How can a protein grip a surface where negative charges crowd around oily side chains? This site on TsaE, a tRNA threonylcarbamoyladenosine biosynthesis protein from Clostridia, poses that problem: nonpolar groups favor burial, while the neighboring carboxylates give up their water reluctantly.

Target sequence: MGTRSGIRKKTTKSAAQTVREGMKLAGELQPGDIVLLSGDLGAGKTHFTKGILKGLGAAEDAVSPSFTIVNEHRTGRVPLIHMDVYRLGDIDELYELGFEEYLTGEAVVVIEWADKFPELAELPGRVFSVDIRRRDDIDPDRREIRTRRPDGREDNKC

Starting minibinder, 79 residues: MPRVRRLRKRKPKSTEEGRREFRRDRLEAIRRMSKRFAELLKNLSPNMSIKRQIYYIQLMIWLLKRIIKLLEKIIKDLQ

Predicted complex (target, then binder):
């Protein structure tokens, strides 16, 4: 039997519940951690990021950085760099924005639409991969959130 | 207030002017990543914890991979 990957699964039934899941993840985050968010349009990636930001104690709310590409939030206990790569034509544009500046080990970097660029999964350090899936076939408000932690630990036992 | 970053507007890549602008931006990115690599190498020490040494080396490798990809794109655009 090979090494088992630690994927946490959670179902949410409202935007508020998705925000709460982001707040729970914030309790596990350390400076330098990277969160790769994936999921379809309207799946709740920005709601999850709002939760992370709230859990870090930031004074401002998260809004989608669809036009800004990068929003830097420095009012919480750990800086959070919120990125949305949806509008980038290729990964080169991320480097042109100075992405390497955020790889200092001092901030949490949250990247929406991160599966668009597989290179992001190769980032060093603690990388959390969060996939938020709509289940409109069951309920239009239902989301399934799958989180892969950097050490493969599962929280769903019990 | 959050600090924001925006992409510069460039001419389309289908134009010679646009290709020059993208190439210039790629070279600038390579320069910045090279400086970051040099900083990591300068500070890398066997006196660091094992975890920290591994992190520095992994980040250095990641930066080199990105620099190589950008250089390959520059050559491809010139051909």
């Amino acid at each position: 039997m090979g090494t088992r990957s630690g994927i946490r699964k959670k179902t949410t039934k409202s935007a508020a519940q998705t925000v709460r899941e982001g707040m729970k993840l914030a309790g596990e985050l350390q400076p330098g951690d990277i969160v790769l968010l994936s999921g379809d349009l309207g799946a709740g990636k920005t709601h999850f990021t709002k939760g992370i930001l709230k859990g870090l104690g930031a004074a401002e709310d998260a809004v989608s950085p669809s036009f800004t590409i990068v929003n830097e939030h420095r009012t919480g206990r750990v800086p959070l760099i919120h990125m949305d790569v949806y509008r980038l034509g290729d990964i080169d544009e991320l480097y042109e924005l100075g992405f390497e500046e955020y790889l200092t080990g001092e901030a949490v970097v949250v990247i929406e639409w991160a599966d668009k660029f597989p290179e992001l999964a190769e980032l060093p350090g603690r990388v959390f991969s969060v996939d938020i899936r709509r289940r409109d076939d069951i309920d239009p408000d239902r989301r399934e959130i799958r989180t892969r932690r950097p050490d493969g630990r599962e929280d769903n036992k019990c | 207030m959050p600090r924001v970053r925006r992409l510069r507007k460039r001419k389309p890549k289908s134009t010679e002017e646009g290709r020059r602008e993208f190439r210039r931006d790629r070279l600038e990115a390579i320069r910045r990543m090279s400086k970051r690599f040099a900083e990591l190498l300068k500070n890398l020490s066997p006196n660091m914890s094992i975890k920290r040494q591994i992190y520095y080396i992994q980040l250095m490798i990641w930066l080199l991979k990105r620099i190589i990809k950008l250089l390959e794109k520059i050559i491809k655009d010139l051909q």

The binder pairs a short strand with a target strand, continues through a loop, and lays two helices across the site. Every structure and effect here is computational, so each verdict comes from a prediction and none from an assay.

Each design modifies the current lead, initially the starting sequence, and its substitutions carry forward only if it ranks higher. Substituted residues always belong to the binder.

## Design 1

Problem: Would asparagine in place of Arg36 be a gain or a loss for binding?

Solution: Neither one, by prediction, so the current lead stays. In the first helix, Arg36 hydrogen-bonds to the backbone of target Leu103 and rests against target Thr104. Asparagine bonds to the backbone of target Glu100 instead, while binder Tyr55 takes over the Leu103 bond, which may even out the exchange.

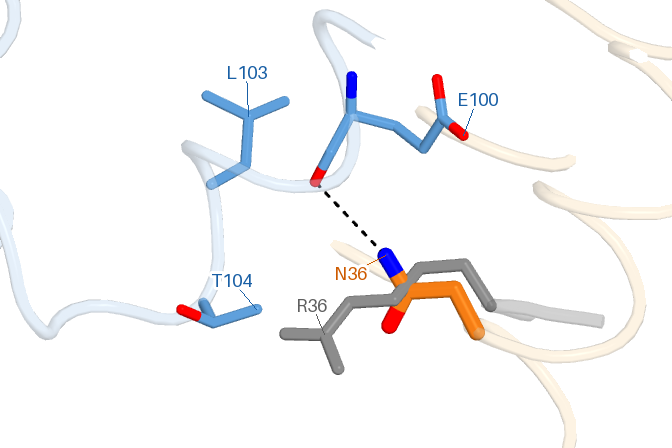
Asparagine (orange) in place of Arg36 (gray), with target Glu100, Leu103 and Thr104 (blue). Throughout, dashed lines are the polar contacts of just the one model drawn; the description keeps to bonds found in a majority of the models.

## Design 2

Problem: If we put glutamate in place of both Phe22 and Lys65, do we lose affinity?

Solution: No, predicted affinity is kept. Phe22, in the first helix, only grazes target Glu93 and Glu96, and Lys65, in the second, has no lasting partner. Neither glutamate engages the target. Binder Arg10 loses its salt bridge to target Glu93, apparently at little cost.

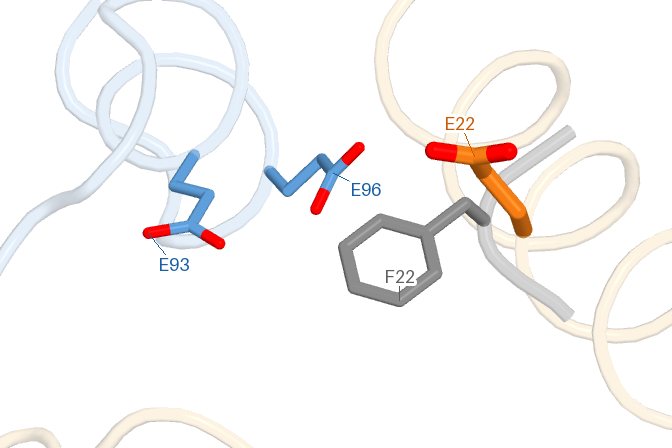
Glutamate in place of Phe22, with target Glu93 and Glu96.

## Design 3

Problem: How does predicted affinity change with glutamine in place of Arg26 and serine in place of Ala29?

Solution: It holds steady. In the first helix, glutamine gives up the salt bridge to target Asp92, while serine lies against target Tyr95 as alanine did. The binder's N-terminal end loses contacts with target Glu72 and His73, but new packing against target Val70 and Gly105 may compensate.

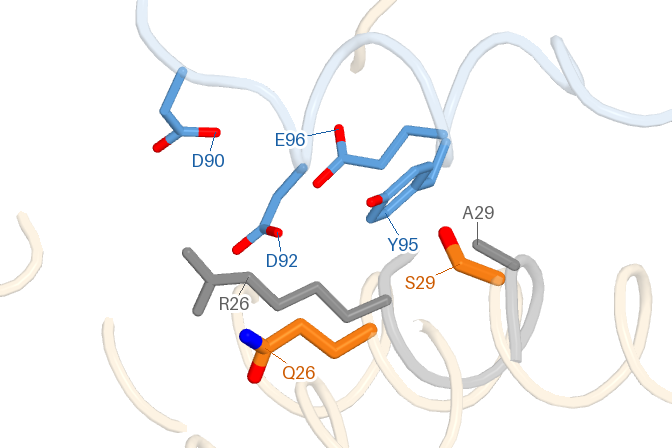
Glutamine in place of Arg26 and serine in place of Ala29, with target Asp90, Asp92, Tyr95 and Glu96.

## Design 4

Problem: Tyrosine in place of Arg26 and phenylalanine in place of Leu59: good idea or bad idea for binding?

Solution: Bad idea; predicted binding drops. Arg26 pairs with target Asp92, and Leu59, in the second helix, fits against target Leu103 and Pro124. The altered binder cannot be placed reliably, so its contacts are unknown. Either ring might fit poorly.

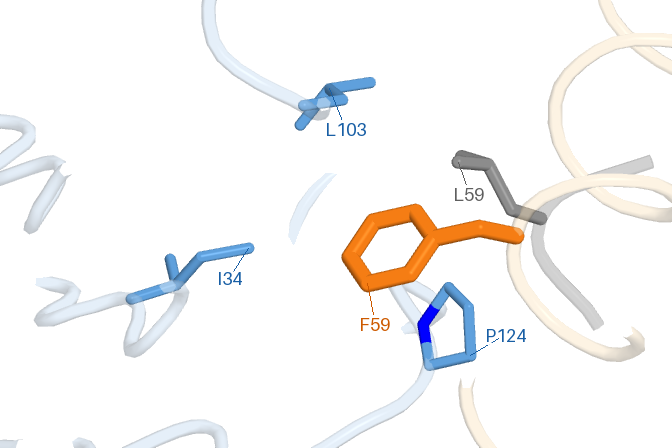
Phenylalanine in place of Leu59, with target Ile34, Leu103 and Pro124.

## Design 5

Problem: Would glutamine in place of Leu7, with valine in place of Leu63, be a gain or a loss?

Solution: A predicted loss, with no dependable bound structure. Leu7 reaches from the loop to target Leu88, Glu93 and Leu97, whereas Leu63, in the second helix, merely brushes target Glu100. A polar amide in that largely oily patch is the likelier cause, although the substitutions are not separated.

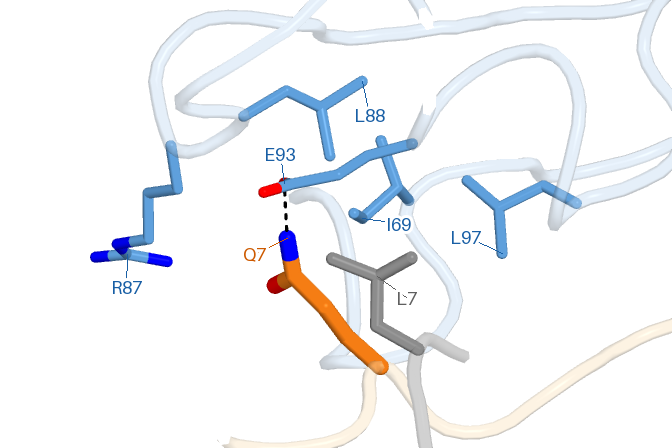
Glutamine in place of Leu7, with target Ile69, Arg87, Leu88, Glu93 and Leu97.

## Design 6

Problem: If we put tyrosine in place of Arg36, do we lose affinity?

Solution: No, modelled affinity is kept. Tyrosine preserves the hydrogen bond to the backbone of target Leu103 and leans on target Glu100 instead of Thr104. Binder Arg32 loses its bond to the backbone of target Glu96. The trade appears even, and the starting sequence remains the current lead.

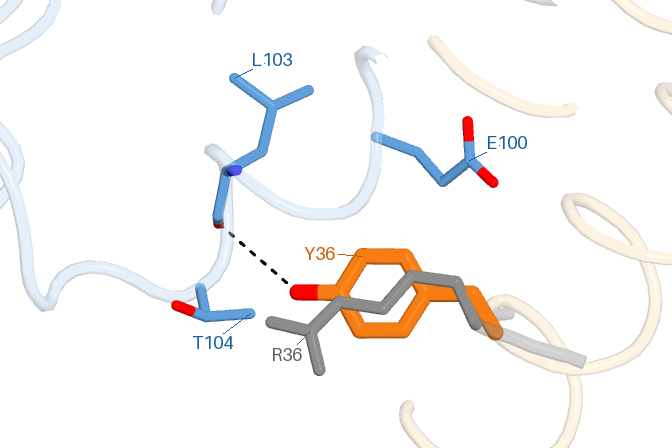
Tyrosine in place of Arg36, with target Glu100, Leu103 and Thr104.

## Design 7

Problem: What happens to predicted affinity with lysine in place of Arg10?

Solution: It rises, and this becomes the current lead. The loop arginine bridges target Glu93 and Glu96, while lysine keeps only Glu96. Elsewhere, binder Arg26 gains packing against target Asp92 and a salt bridge to Glu96, and binder Arg66 pairs with target Glu122. The benefit may therefore be indirect, even though binder Met33 slips off target Glu100.

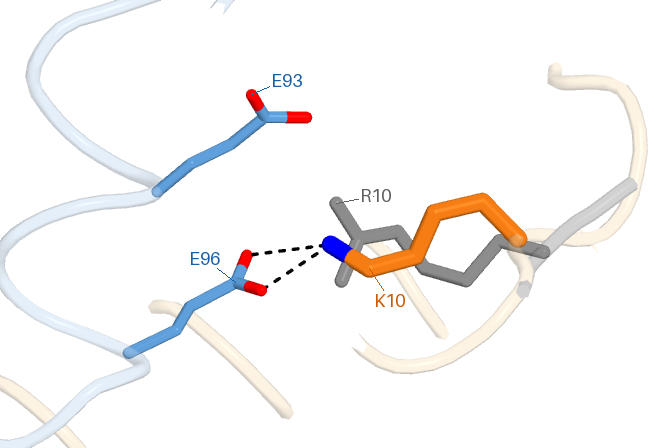
Lysine in place of Arg10, with target Glu93 and Glu96.

## Design 8

Problem: Glutamate in place of Lys51 and arginine in place of Leu59: good idea or bad?

Solution: Bad idea; computed binding drops. In the second helix, Lys51 scarcely meets the target, but glutamate brings negative charge near target Asp155. Arginine retains leucine's contacts and bonds to the backbone of target Pro124, yet binder Tyr55 loses its hold on target Pro124 and Gly125. Repulsion and disturbed packing could both contribute.

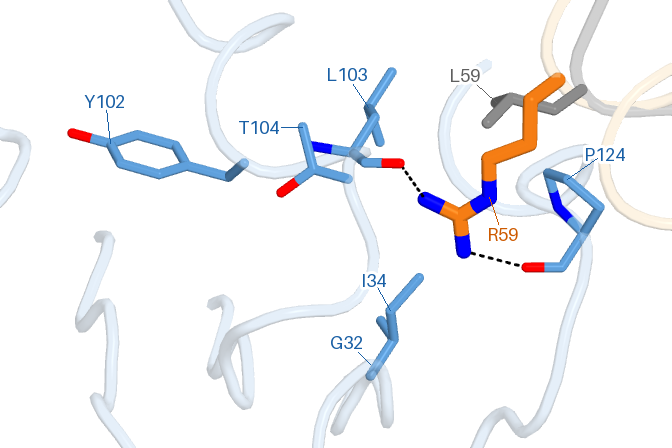
Arginine in place of Leu59, with target Gly32, Ile34, Tyr102, Leu103, Thr104 and Pro124.

## Design 9

Problem: Would glutamine in place of Leu7, with methionine in place of Lys73, be a gain or a loss?

Solution: A large predicted loss, leaving the binder's position uncertain. The substitutions remove both the loop's oily contact with target Leu88 and Leu97 and the second-helix charge that pairs with target Asp92. Both designs containing Gln7 fare worse, but neither tests it alone.

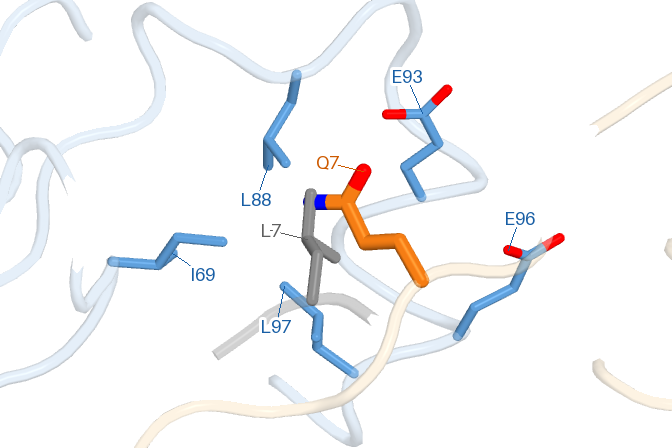
Glutamine in place of Leu7, with target Ile69, Leu88, Glu93, Glu96 and Leu97.

## Design 10

Problem: If we put phenylalanine in place of Met33, do we lose affinity?

Solution: No, we are predicted to gain it, and Phe33 joins Lys10 in the current lead. Methionine, in the first helix, contacts target Tyr95, while phenylalanine spans both Tyr95 and target Glu100. A broad, rigid ring probably covers this surface better than a flexible chain.

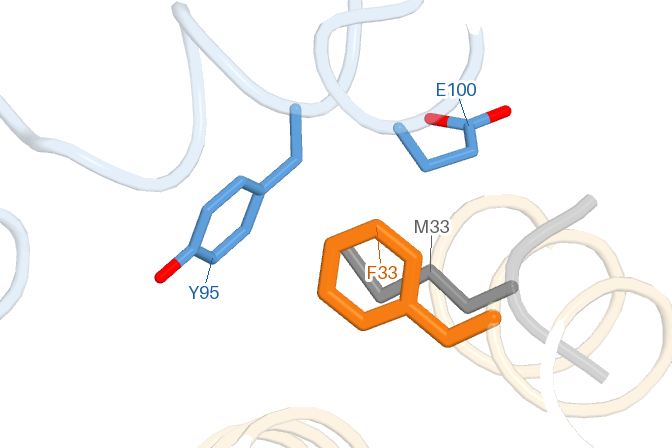
Phenylalanine in place of Met33, with target Tyr95 and Glu100.

## Design 11

Problem: How does predicted affinity respond to arginine in place of Leu70?

Solution: It falls. Leu70, in the second helix, rests on target Asp92 and Tyr95. Arginine keeps the Tyr95 contact and forms salt bridges to target Asp92 and Glu119. However, binder Trp62, while gaining contact with Tyr95, loses target Phe99 and its bond to the Glu119 backbone. That disturbance may outweigh the new charge pairs.

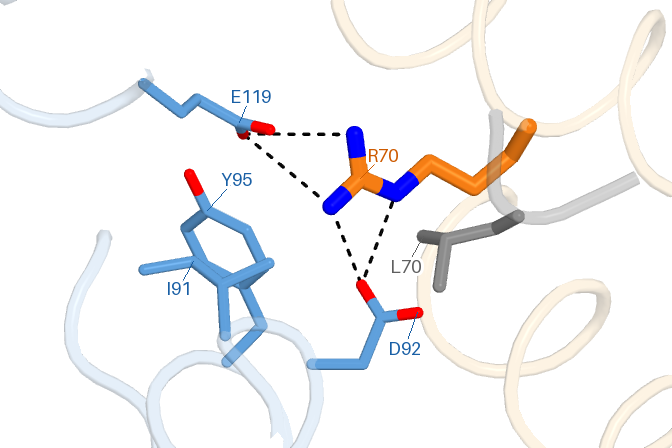
Arginine in place of Leu70, with target Ile91, Asp92, Tyr95 and Glu119.

## Design 12

Problem: Tyrosine in place of Lys73: good idea or bad idea for binding?

Solution: Bad idea; predicted binding drops sharply. In the current lead, Lys73 forms salt bridges with target Asp90 and Asp92. No trustworthy complex emerges with tyrosine. Together with the earlier methionine design, this suggests that the position needs a positive charge.

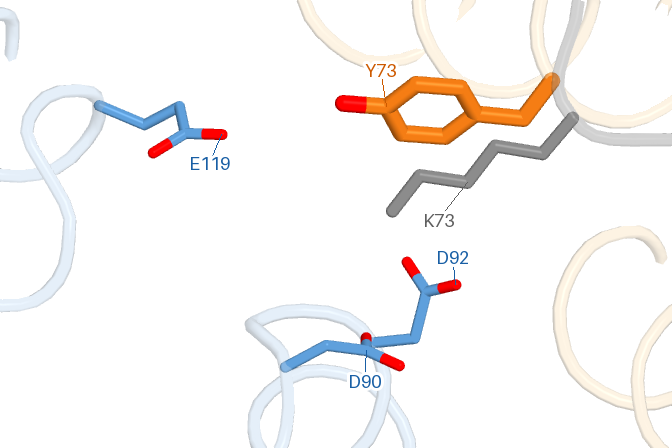
Tyrosine in place of Lys73, with target Asp90, Asp92 and Glu119.

## Design 13

Problem: Would lysine in place of Arg6 be a gain or a loss?

Solution: Neither one, as modelled, so arginine stays. This loop residue lies against target Phe67, whereas lysine only skims target Thr68 and Leu97. With the charge conserved, the Phe67 contact seems dispensable.

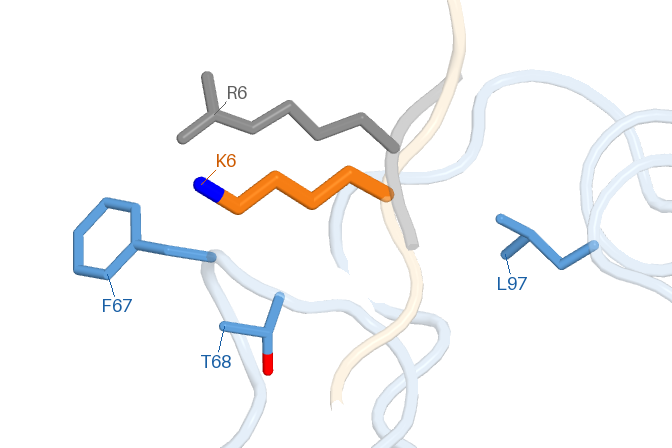
Lysine in place of Arg6, with target Phe67, Thr68 and Leu97.

## Design 14

Problem: If we put asparagine in place of Arg26, do we lose affinity?

Solution: Yes, predicted affinity falls steeply, and the bound arrangement is unresolved. Arg26 now bridges target Asp90, Asp92 and Glu96, which a short, neutral amide cannot do. Glutamine is tolerated in Design 3, perhaps because it is longer, or because arginine there has only the Asp92 bridge to lose.

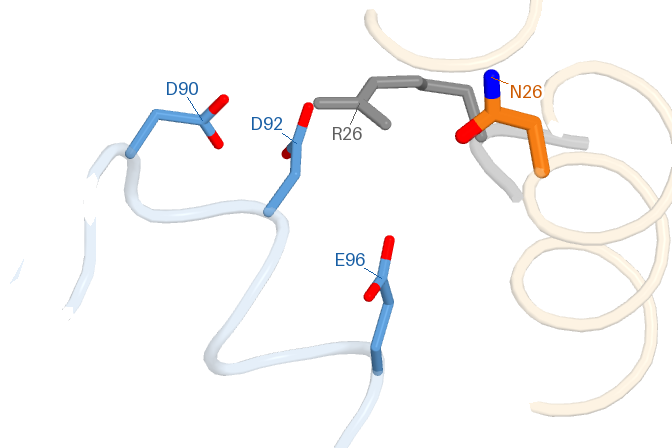
Asparagine in place of Arg26, with target Asp90, Asp92 and Glu96.

## Design 15

Problem: What change in predicted affinity follows from isoleucine in place of Leu59?

Solution: It falls. Both isomers touch target Leu103 and Pro124, so the local contacts do not explain the result. Branching nearer the backbone may shift the helix, since binder Arg66 loses its salt bridge to target Glu122 and binder Leu70 leaves target Tyr95.

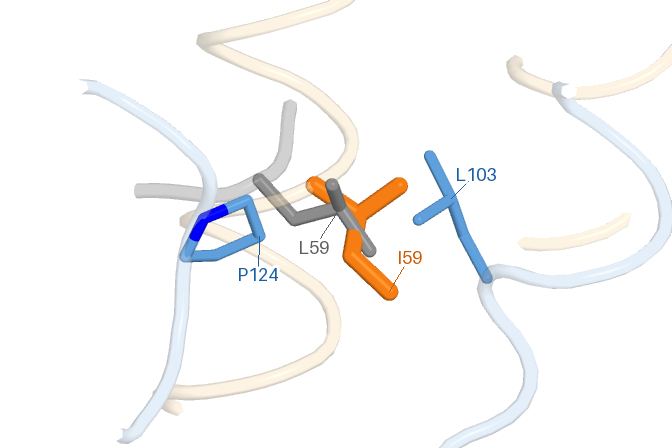
Isoleucine in place of Leu59, with target Leu103 and Pro124.

## Design 16

Problem: Leucine in place of Arg36: good idea or bad?

Solution: Good idea; predicted affinity rises, and Leu36 enters the current lead. Leucine gives up the hydrogen bond to the backbone of target Leu103 and makes only glancing contact with target Glu100 and Leu103, so contacts do not account for the gain. It may suit the helix better than asparagine or tyrosine, or complement the newly introduced Phe33.

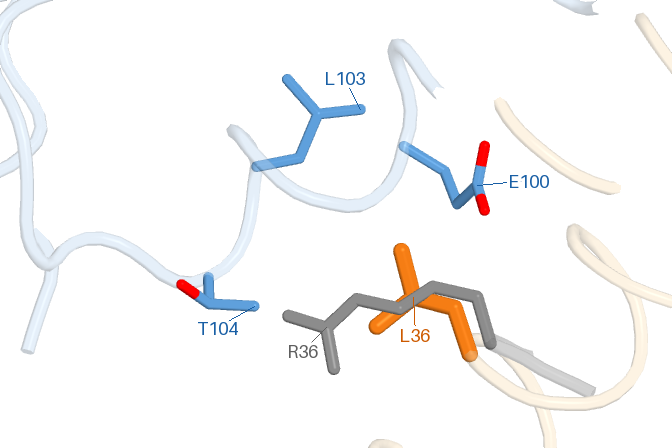
Leucine in place of Arg36, with target Glu100, Leu103 and Thr104.

## Design 17

Problem: Would isoleucine in place of Ala29, with glutamine in place of Arg66, be a gain or a loss?

Solution: A predicted gain, and both enter the current lead. Alanine hardly reaches target Tyr95, while isoleucine fits against target Asp92, Tyr95 and Glu96. In the second helix, glutamine exchanges arginine's salt bridge to target Glu122 for a hydrogen bond to Tyr95. Binder Lys69 also pairs with target Glu119. Closer enclosure of Tyr95 plausibly helps, though neither substitution can be credited alone.

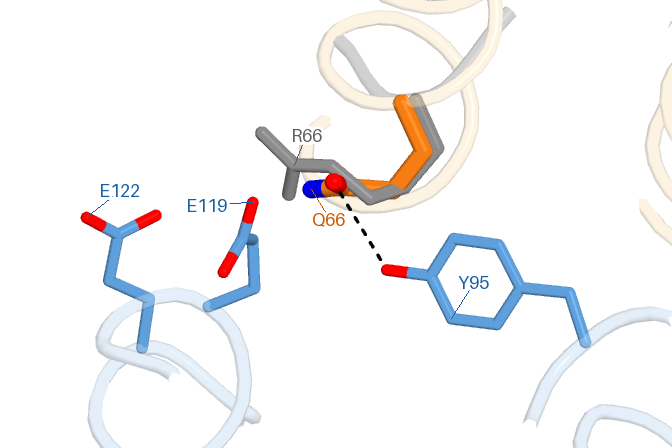
Glutamine in place of Arg66, with target Tyr95, Glu119 and Glu122.

## Design 18

Problem: If we put leucine in place of Trp62, do we lose affinity?

Solution: Yes, computed affinity falls, so tryptophan stays. From the second helix, it covers target Tyr95, Phe99, Glu122 and Leu123 and hydrogen-bonds to the backbone of target Glu119. Leucine makes only faint contacts, and binder Gln66 loses its bond to Tyr95. The smaller side chain probably leaves this patch underfilled.

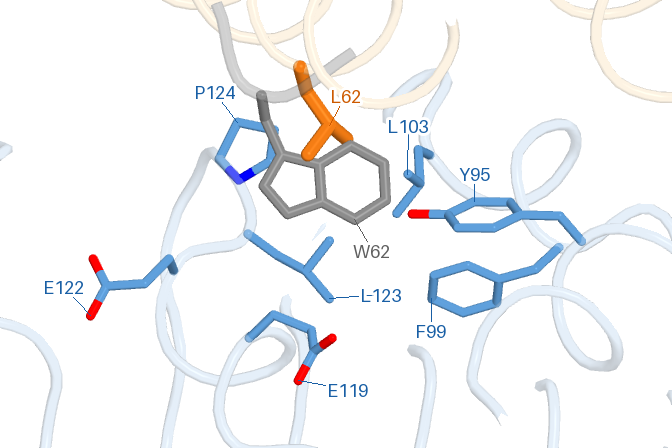
Leucine in place of Trp62, with target Tyr95, Phe99, Leu103, Glu119, Glu122, Leu123 and Pro124.

## What this target wants

Design 17 is the best overall, ranking far above the start with a confidently predicted interface. It carries Lys10, Ile29, Phe33, Leu36 and Gln66.

Final sequence: MPRVRRLRKKKPKSTEEGRREFRRDRLEIIRRFSKLFAELLKNLSPNMSIKRQIYYIQLMIWLLKQIIKLLEKIIKDLQ

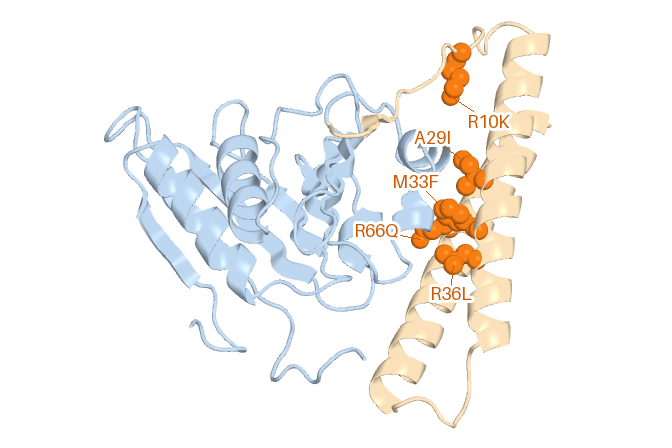
The final complex, with the target pale blue, the binder pale orange and side chains that differ from the start as orange spheres.

The predictions favor close packing around target Tyr95, supplied by binder Phe33, the large aromatic Trp62, and the jointly introduced Ile29 and Gln66. They favor leucine at binder positions 36, 59 and 70 and, on less direct evidence, at position 7.

Beside this core, they favor positive side chains facing target Asp90, Asp92 and Glu96: arginine at binder position 26 and lysine at 10 and 73. Binder Arg3 and Arg5 pair backbones with target Glu72 and Val70, though no substitution tests them. Binder positions 6, 22 and 65 appear more forgiving.

The predictions argue against neutralizing binder Arg26 or Lys73 in this design, shrinking Trp62, reshaping Leu59 or, probably, making Leu7 polar. They also discourage adding positive charge indiscriminately: even on this acidic surface, a new salt bridge may not repay the packing it disturbs.